Side-chain edits to a minibinder against a cyanobacterial DUF3558 domain-containing protein

The starting design is a 72-residue minibinder that sets three strands and its first helix against the strands and neighbouring loops of its target, a DUF3558 domain-containing protein from Cyanophyceae. Binding has not been measured, and all structures and outcomes here are computed.

Target sequence: MSVLQLYLKRGFKLGMSLGLGVSSILPATTALAAPAPIFEPILDDITPTNFRLPTDVPTDMELYPSIQPGGSILFLNTEPGCENIECTALVVAREPEAPPLWPFIGVNPFKSFDLGDGVRAHFWERDGMASLQWIQGDAFYVLTYRQSIFSEAAAIAMATSMATEPPFTP

Starting binder sequence: MEELRERVSEIIDEAFEKLKERGFKNILAAGNVLYVKDGPNAVPIFLFASKDDDIEEVAEKFRRKIERIIRR

On the binder's helix, Arg5 and Val8 lie against the target's Trp124, and Asp13 forms a salt bridge with its Arg126. The binder's strands present Leu28, Tyr35, Pro44 and Phe46 to a largely hydrophobic surface, while Asn26 and Phe48 reach target loops. Each round edits the incumbent, the best design so far, and is compared with it.

Round 1. The binder takes aspartate in place of Leu28. Predicted outcome: loss of affinity. The leucine, on the first strand, nestles among the target's Ile85, Thr88 and Met129, and with aspartate the complex cannot be modelled reliably. A short, charged side chain probably suits this nonpolar patch poorly. The starting design remains the incumbent.

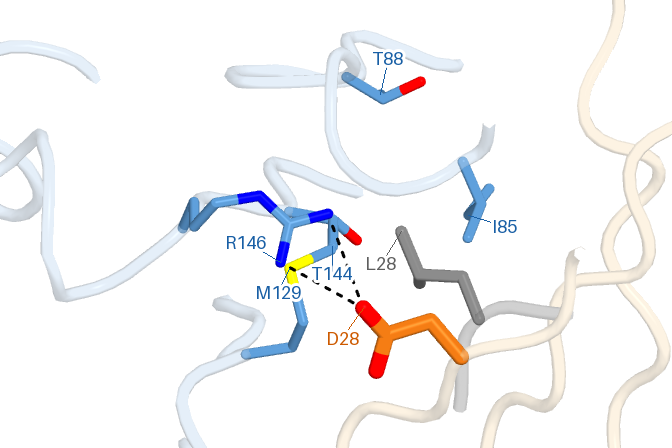
Aspartate in place of Leu28 near the target's Ile85, Thr88 and Met129, with the old side chain gray, the new one orange and target residues blue. Each close-up shows one of several predicted models, with close polar atoms joined by dashes; the text counts only contacts that most of the models share.

Round 2. With arginine in place of Met1, leucine in place of Ala30 and histidine in place of Tyr35, modelled binding drops sharply. In the incumbent, Met1 touches the target's Gly106, Ala30 its Met129, and Tyr35 its Val91 and Thr144, hydrogen-bonding to the latter. The variant has no dependable pose. Crowding at position 30 or loss of the tyrosine's contacts could be responsible, but the edits cannot be separated, and none is kept.

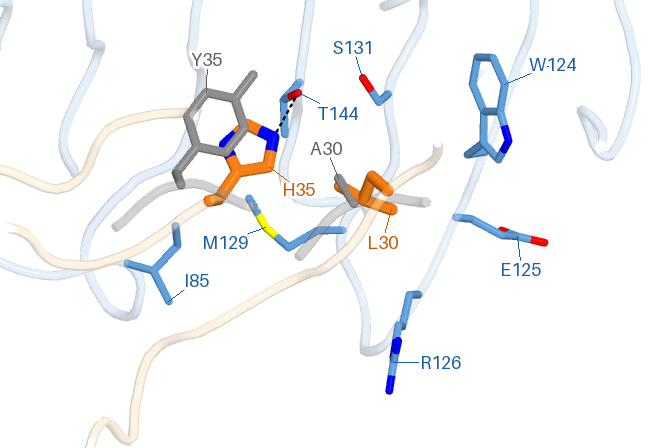
Leucine in place of Ala30 and histidine in place of Tyr35, with the target's Trp124, Met129 and Thr144.

Round 3. Phenylalanine in place of Met1, asparagine in place of Phe48 and methionine in place of Ala49 are together expected to weaken the complex. Binder residue 48 trades the target's Pro99, Trp102 and Phe140 for Pro100, residue 1 moves from Gly106 to Phe104, and Met49 only grazes the target. The binder shifts, gaining some strand contacts but losing those of Val8, Ala29 and Ala30. Removing an aromatic anchor may contribute. All three edits are dropped.

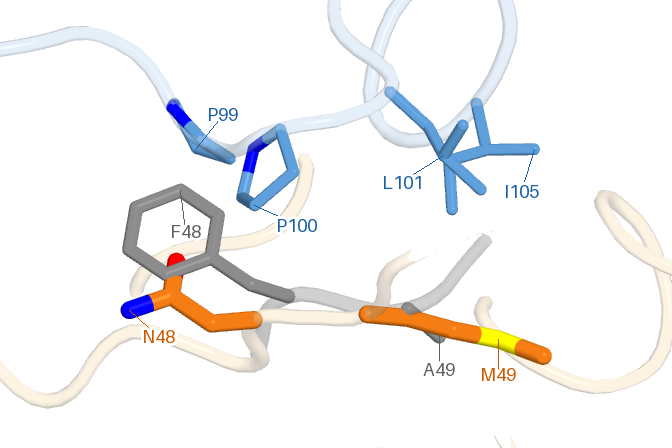
Asparagine in place of Phe48 and methionine in place of Ala49 by the target's Pro99, Pro100, Leu101 and Ile105, with the old binder laid onto the new pose.

Round 4. The edits are asparagine in place of Asp13, tyrosine in place of Phe48 and aspartate in place of Lys51. Predicted outcome: a large loss of affinity. No trustworthy pose emerges. Asparagine lacks the charge that pairs with the target's Arg126, and tyrosine brings a hydroxyl to a hydrophobic contact, so either might matter; Lys51 has no consistent partner. The incumbent stands.

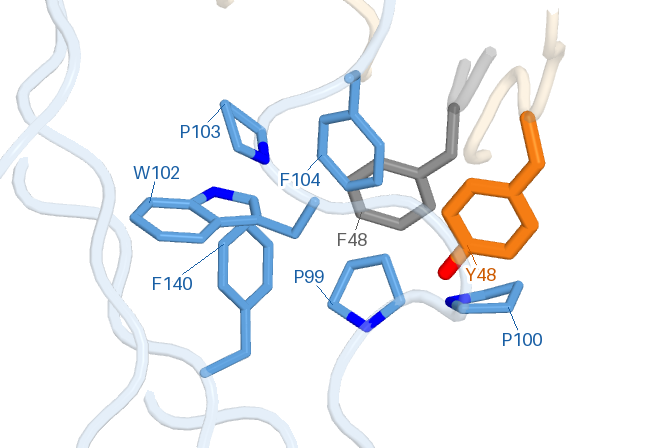
Tyrosine in place of Phe48, with the target's Pro99, Trp102 and Phe140.

Round 5. Glutamine is tried in place of Asn26; binding holds about steady in the model. The longer amide, on the first strand, still rests on the target's Asn84 and Ile85, and its hydrogen bond moves from the backbone of Glu83 to that of Ile85. One bond apparently substitutes for the other. Asn26 stays.

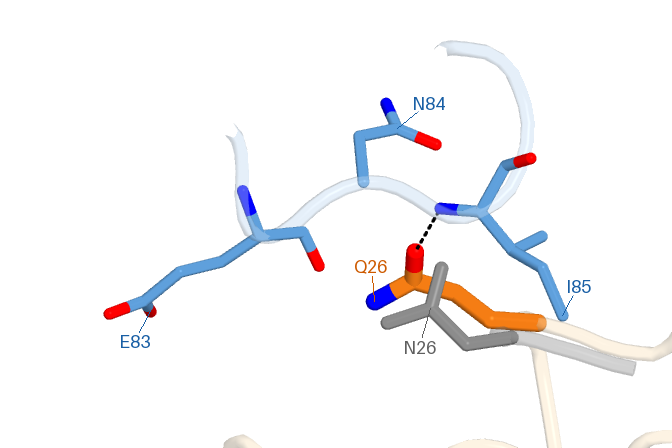
Glutamine in place of Asn26, with the target's Glu83, Asn84 and Ile85.

Round 6. Lysine in place of Leu4, arginine in place of Ala30 and lysine in place of Pro40 are expected to weaken the complex greatly. The variant's placement is uncertain. In the incumbent, Leu4 makes no regular target contact and Pro40 only marginal ones, whereas Ala30 lies against the target's Met129. A long cation there, near the target's Arg126, is a plausible but unproven cause. The edits are discarded.

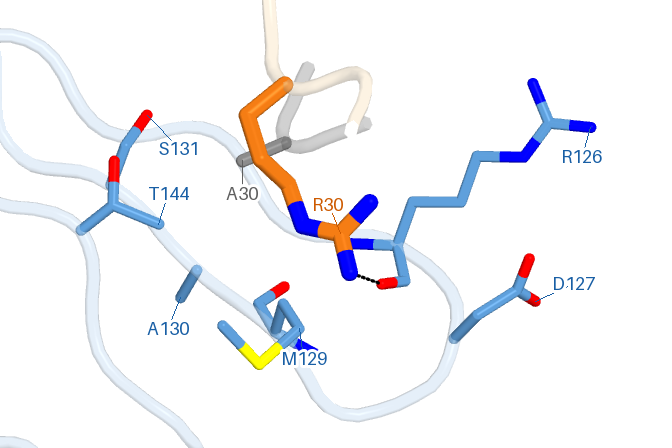
Arginine in place of Ala30, with the target's Arg126, Met129 and Ser131.

Round 7. The binder takes tyrosine in place of Leu4, aspartate in place of Asn26 and methionine in place of Phe46. Predicted outcome: a large loss of affinity. No reliable pose is found. Aspartate cannot donate a hydrogen bond as the amide can, and it brings negative charge near the target's Glu83. Methionine also removes the ring that meets the target's Phe140 and Val142. Which edit matters most is unresolved, and none is retained.

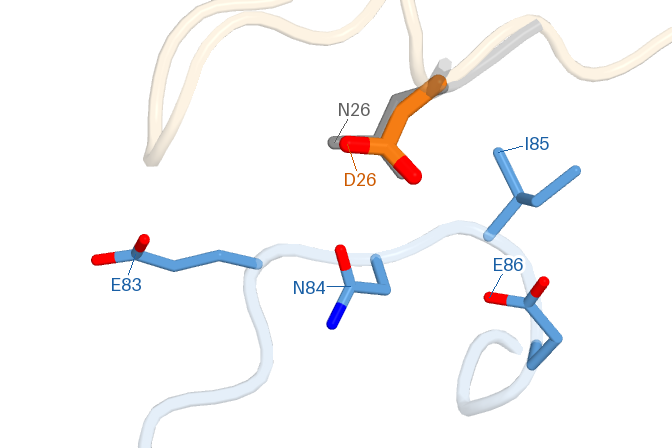
Aspartate in place of Asn26, with the target's Glu83, Asn84, Ile85 and Glu86.

Round 8. With proline in place of Lys37, modelled binding drops. Neither residue holds a lasting contact with the target, so the contacts do not explain the loss. Proline lacks a backbone NH and may disturb the binder's second strand. Lysine stays.

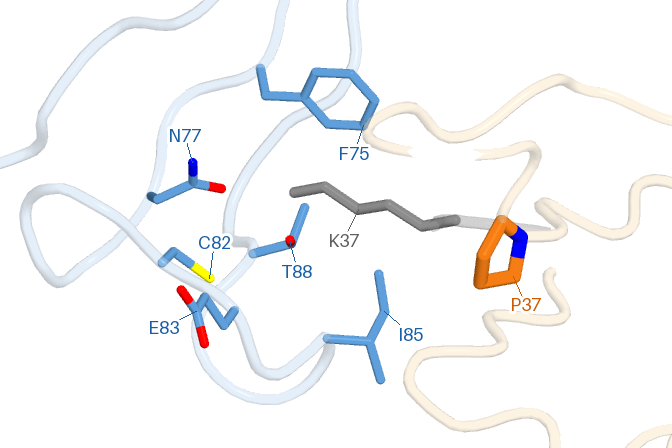
Proline in place of Lys37, with the target's Phe75, Cys82 and Glu83.

Round 9. Methionine in place of Pro40 is expected to leave the complex essentially unchanged. The proline, in a binder loop, skims the target's Gln68, Pro69 and Glu83. Methionine also reaches Ser66, Phe75 and Cys82, but just as lightly, which probably adds little. The edit is not adopted.

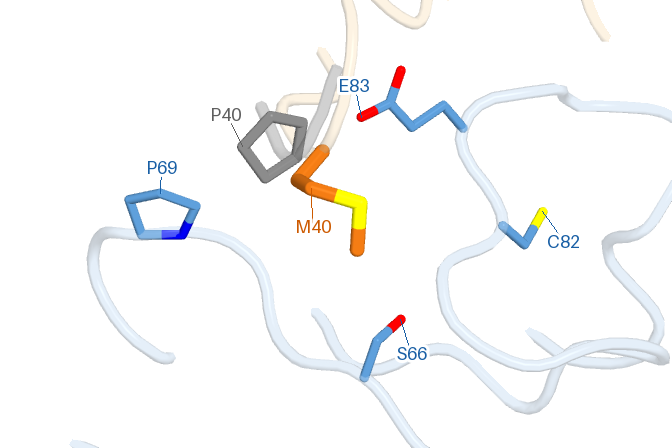
Methionine in place of Pro40, with the target's Ser66, Pro69, Cys82 and Glu83.

Round 10. The edit is methionine in place of Phe16. Predicted outcome: no appreciable change in affinity. Both side chains, on the first helix, merely brush the target's Arg126, suggesting that this position is peripheral to the interface. Phe16 stays.

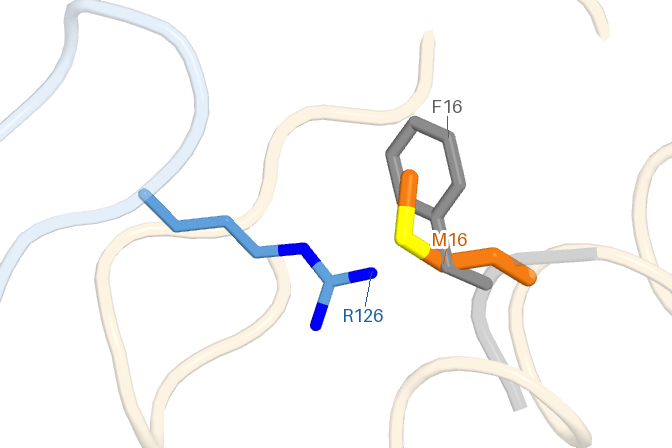
Methionine in place of Phe16, with the target's Arg126.

Round 11. Valine is tried in place of Lys37; predicted binding drops. It makes only a glancing contact with the target's Ile85. Valine suits strands, so backbone disruption is an unlikely common explanation for this round and round 8. The lysine's length or charge may matter, although the contacts do not show how. It is retained.

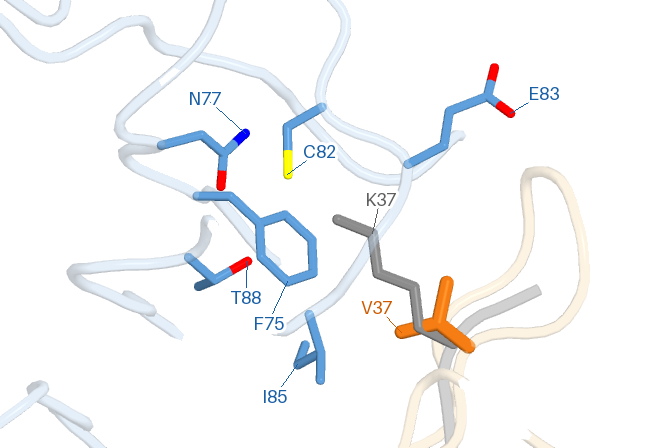
Valine in place of Lys37, with the target's Phe75, Cys82 and Ile85.

Round 12. Serine in place of Leu28 is expected to weaken the complex greatly. As with aspartate, no credible pose results. Since a neutral replacement also fares badly, the likely problem is the loss of hydrophobic bulk against the target's Ile85, Thr88 and Met129. Leucine stays.

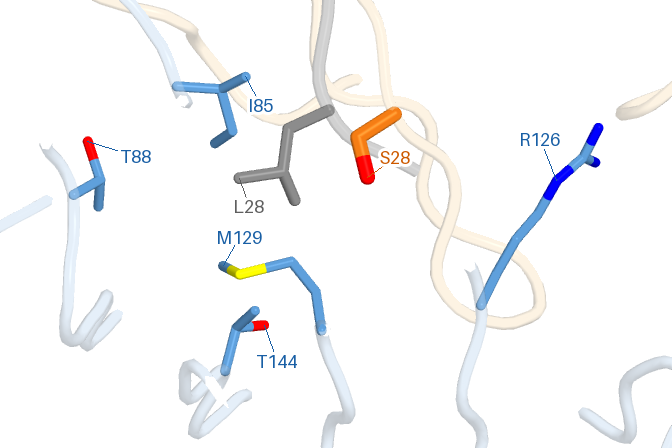
Serine in place of Leu28, with the target's Ile85, Thr88 and Met129.

Round 13. The binder takes serine in place of Ala29. Predicted outcome: little or no change in affinity. This first-strand position exchanges a packing contact with the target's Arg126 for a hydrogen bond to it, seemingly an even trade. The starting design is still the incumbent.

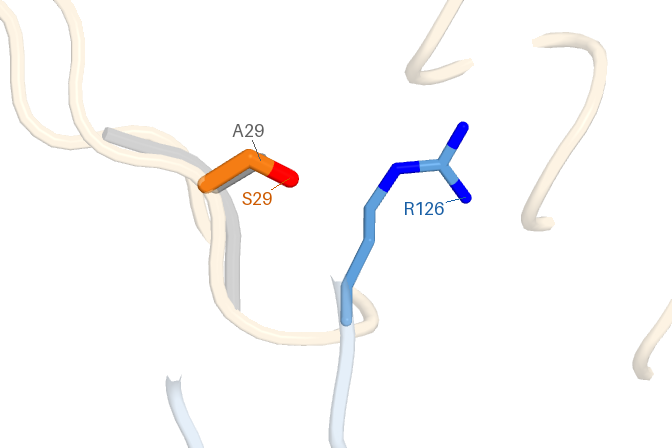
Serine in place of Ala29, with the target's Arg126.

Round 14. With glutamate in place of Ser9, modelled binding rises. The serine, on the first helix, has no steady partner. Glutamate hydrogen-bonds to the target's Trp124 and engages its Arg126 through packing, a backbone hydrogen bond and a salt bridge. Its reach and charge appear to outweigh the loss of the target contacts of Ala29 and Ala30. The binder's Lys37 also gains a hydrogen bond to the backbone of the target's Cys82. This variant becomes the incumbent.

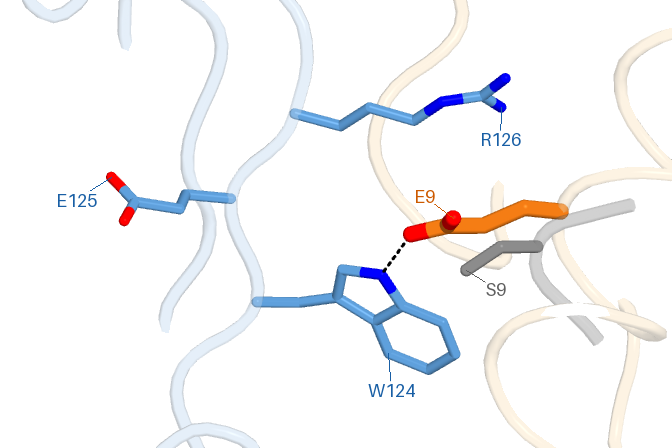
Glutamate in place of Ser9, with the target's Trp124, Glu125 and Arg126.

Round 15. Isoleucine in place of Leu4, proline in place of Glu9 and tyrosine in place of Phe46 are expected to weaken the complex. Residue 4 gives up the target's Val107 for a faint contact with Ile105. Proline retains none of the glutamate's interactions and may distort the helix, where Arg5 loses the target's Trp124. These losses probably outweigh Tyr46's new hydrogen bond to the target's Glu95. The set is dropped.

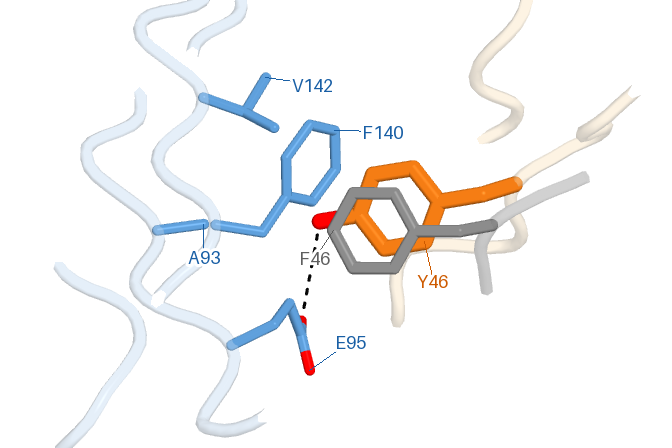
Tyrosine in place of Phe46, with the target's Glu95, Phe140 and Val142.

Round 16. The edits are glutamine in place of Asn26, alanine in place of Pro44 and tyrosine in place of Phe46. Predicted outcome: gain of affinity. Residue 26 now hydrogen-bonds to the target backbone at Cys82 and Glu83, rather than Glu83 and Ile85. On the third strand, Ala44 gives up the proline's packing against the target's Ile73 and Ala93, while Tyr46 keeps Phe140 and Val142 and adds Glu95. Glutamine alone was neutral in the starting design, and the other edits are not isolated, so the gain belongs to the set. All three pass into the new incumbent.

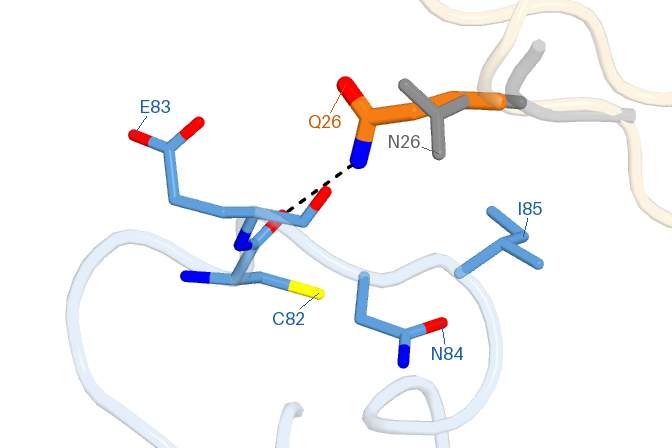
Glutamine in place of Asn26, with the target's Cys82, Glu83, Asn84 and Ile85.

Round 17. Isoleucine is tried in place of Val33; binding rises in the model. The valine, on the second strand, just reaches the target's Thr144, and isoleucine extends to Ser131, Gln133 and Val142 as well. The extra carbon may fill a small gap, though such light contacts explain the gain only in part. The edit is carried forward.

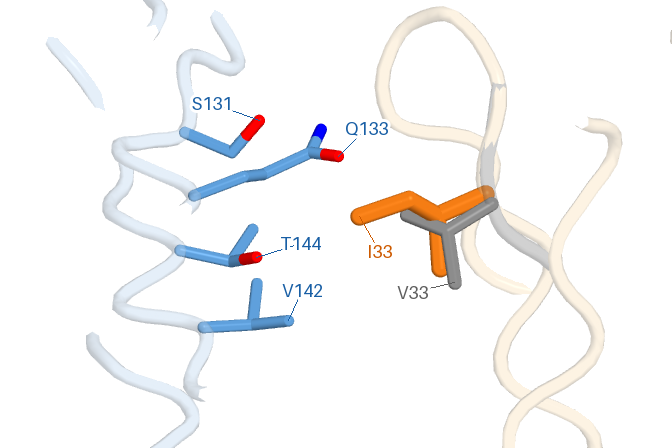
Isoleucine in place of Val33, with the target's Ser131, Gln133, Val142 and Thr144.

Round 18. Asparagine in place of Lys37, histidine in place of Tyr46 and tryptophan in place of Ala49 are expected to weaken the complex greatly. Residue 37 loses the packing it has by now acquired against the target's Phe75, and His46 keeps Phe140 but loses Glu95 and Val142. Trp49 reaches the target's Phe110 and Trp124, while Leu28 parts from its Thr88. The new contacts seem not to compensate, though no single edit can be blamed. None is kept.

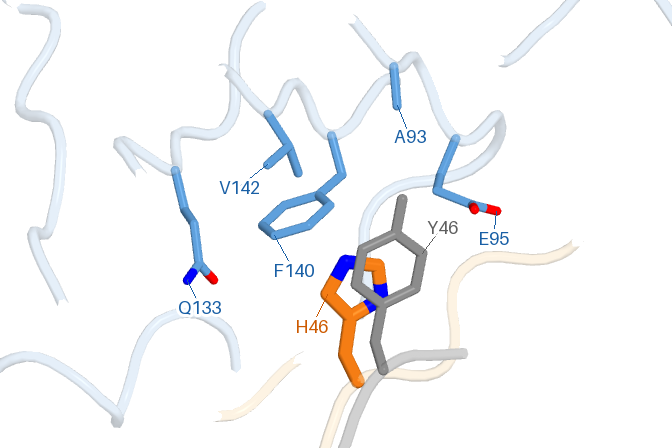
Histidine in place of Tyr46, with the target's Glu95, Phe140 and Val142.

The best design overall is that of round 17, which carries Glu9, Gln26, Ile33, Ala44 and Tyr46. Its interface is modelled with confidence, and it is predicted to bind far better than the starting design.

Final binder sequence: MEELRERVEEIIDEAFEKLKERGFKQILAAGNILYVKDGPNAVAIYLFASKDDDIEEVAEKFRRKIERIIRR

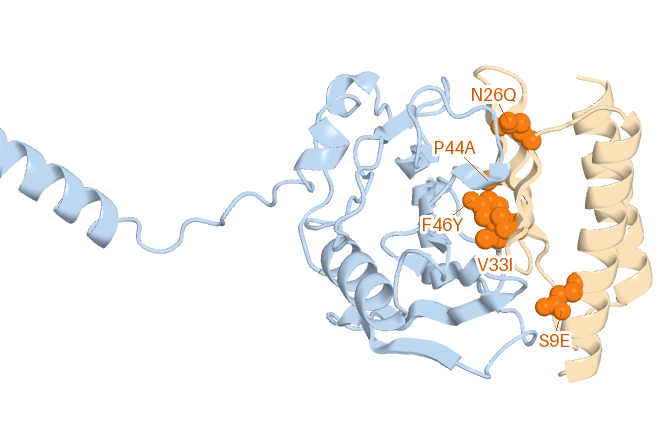
The whole final complex, with the target pale blue, the binder pale orange and the side chains that differ from the start as orange spheres.

Against this target, the predictions favor a hydrophobic strand face bordered by specific polar contacts. The clearest preferences, each shown by single edits, are leucine at binder position 28 against the target's Ile85, Thr88 and Met129; glutamate at 9 for its Trp124 and Arg126; isoleucine over valine at 33; and lysine at 37. With less direct support, they favor Arg5 and Val8 against the target's Trp124, an acid at 13 for its Arg126, an amide at 26 for the backbone around its Glu83, and large aromatic rings at 35, 46 and 48 over its Val91, Thr144, Val142 and Phe140.

The predictions disfavor small polar or acidic residues at 28, and proline or valine at 37. Bulky residues at 30, proline at 9, aspartate at 26 and histidine at 35 or 46 also merit caution, although each appears only alongside other edits.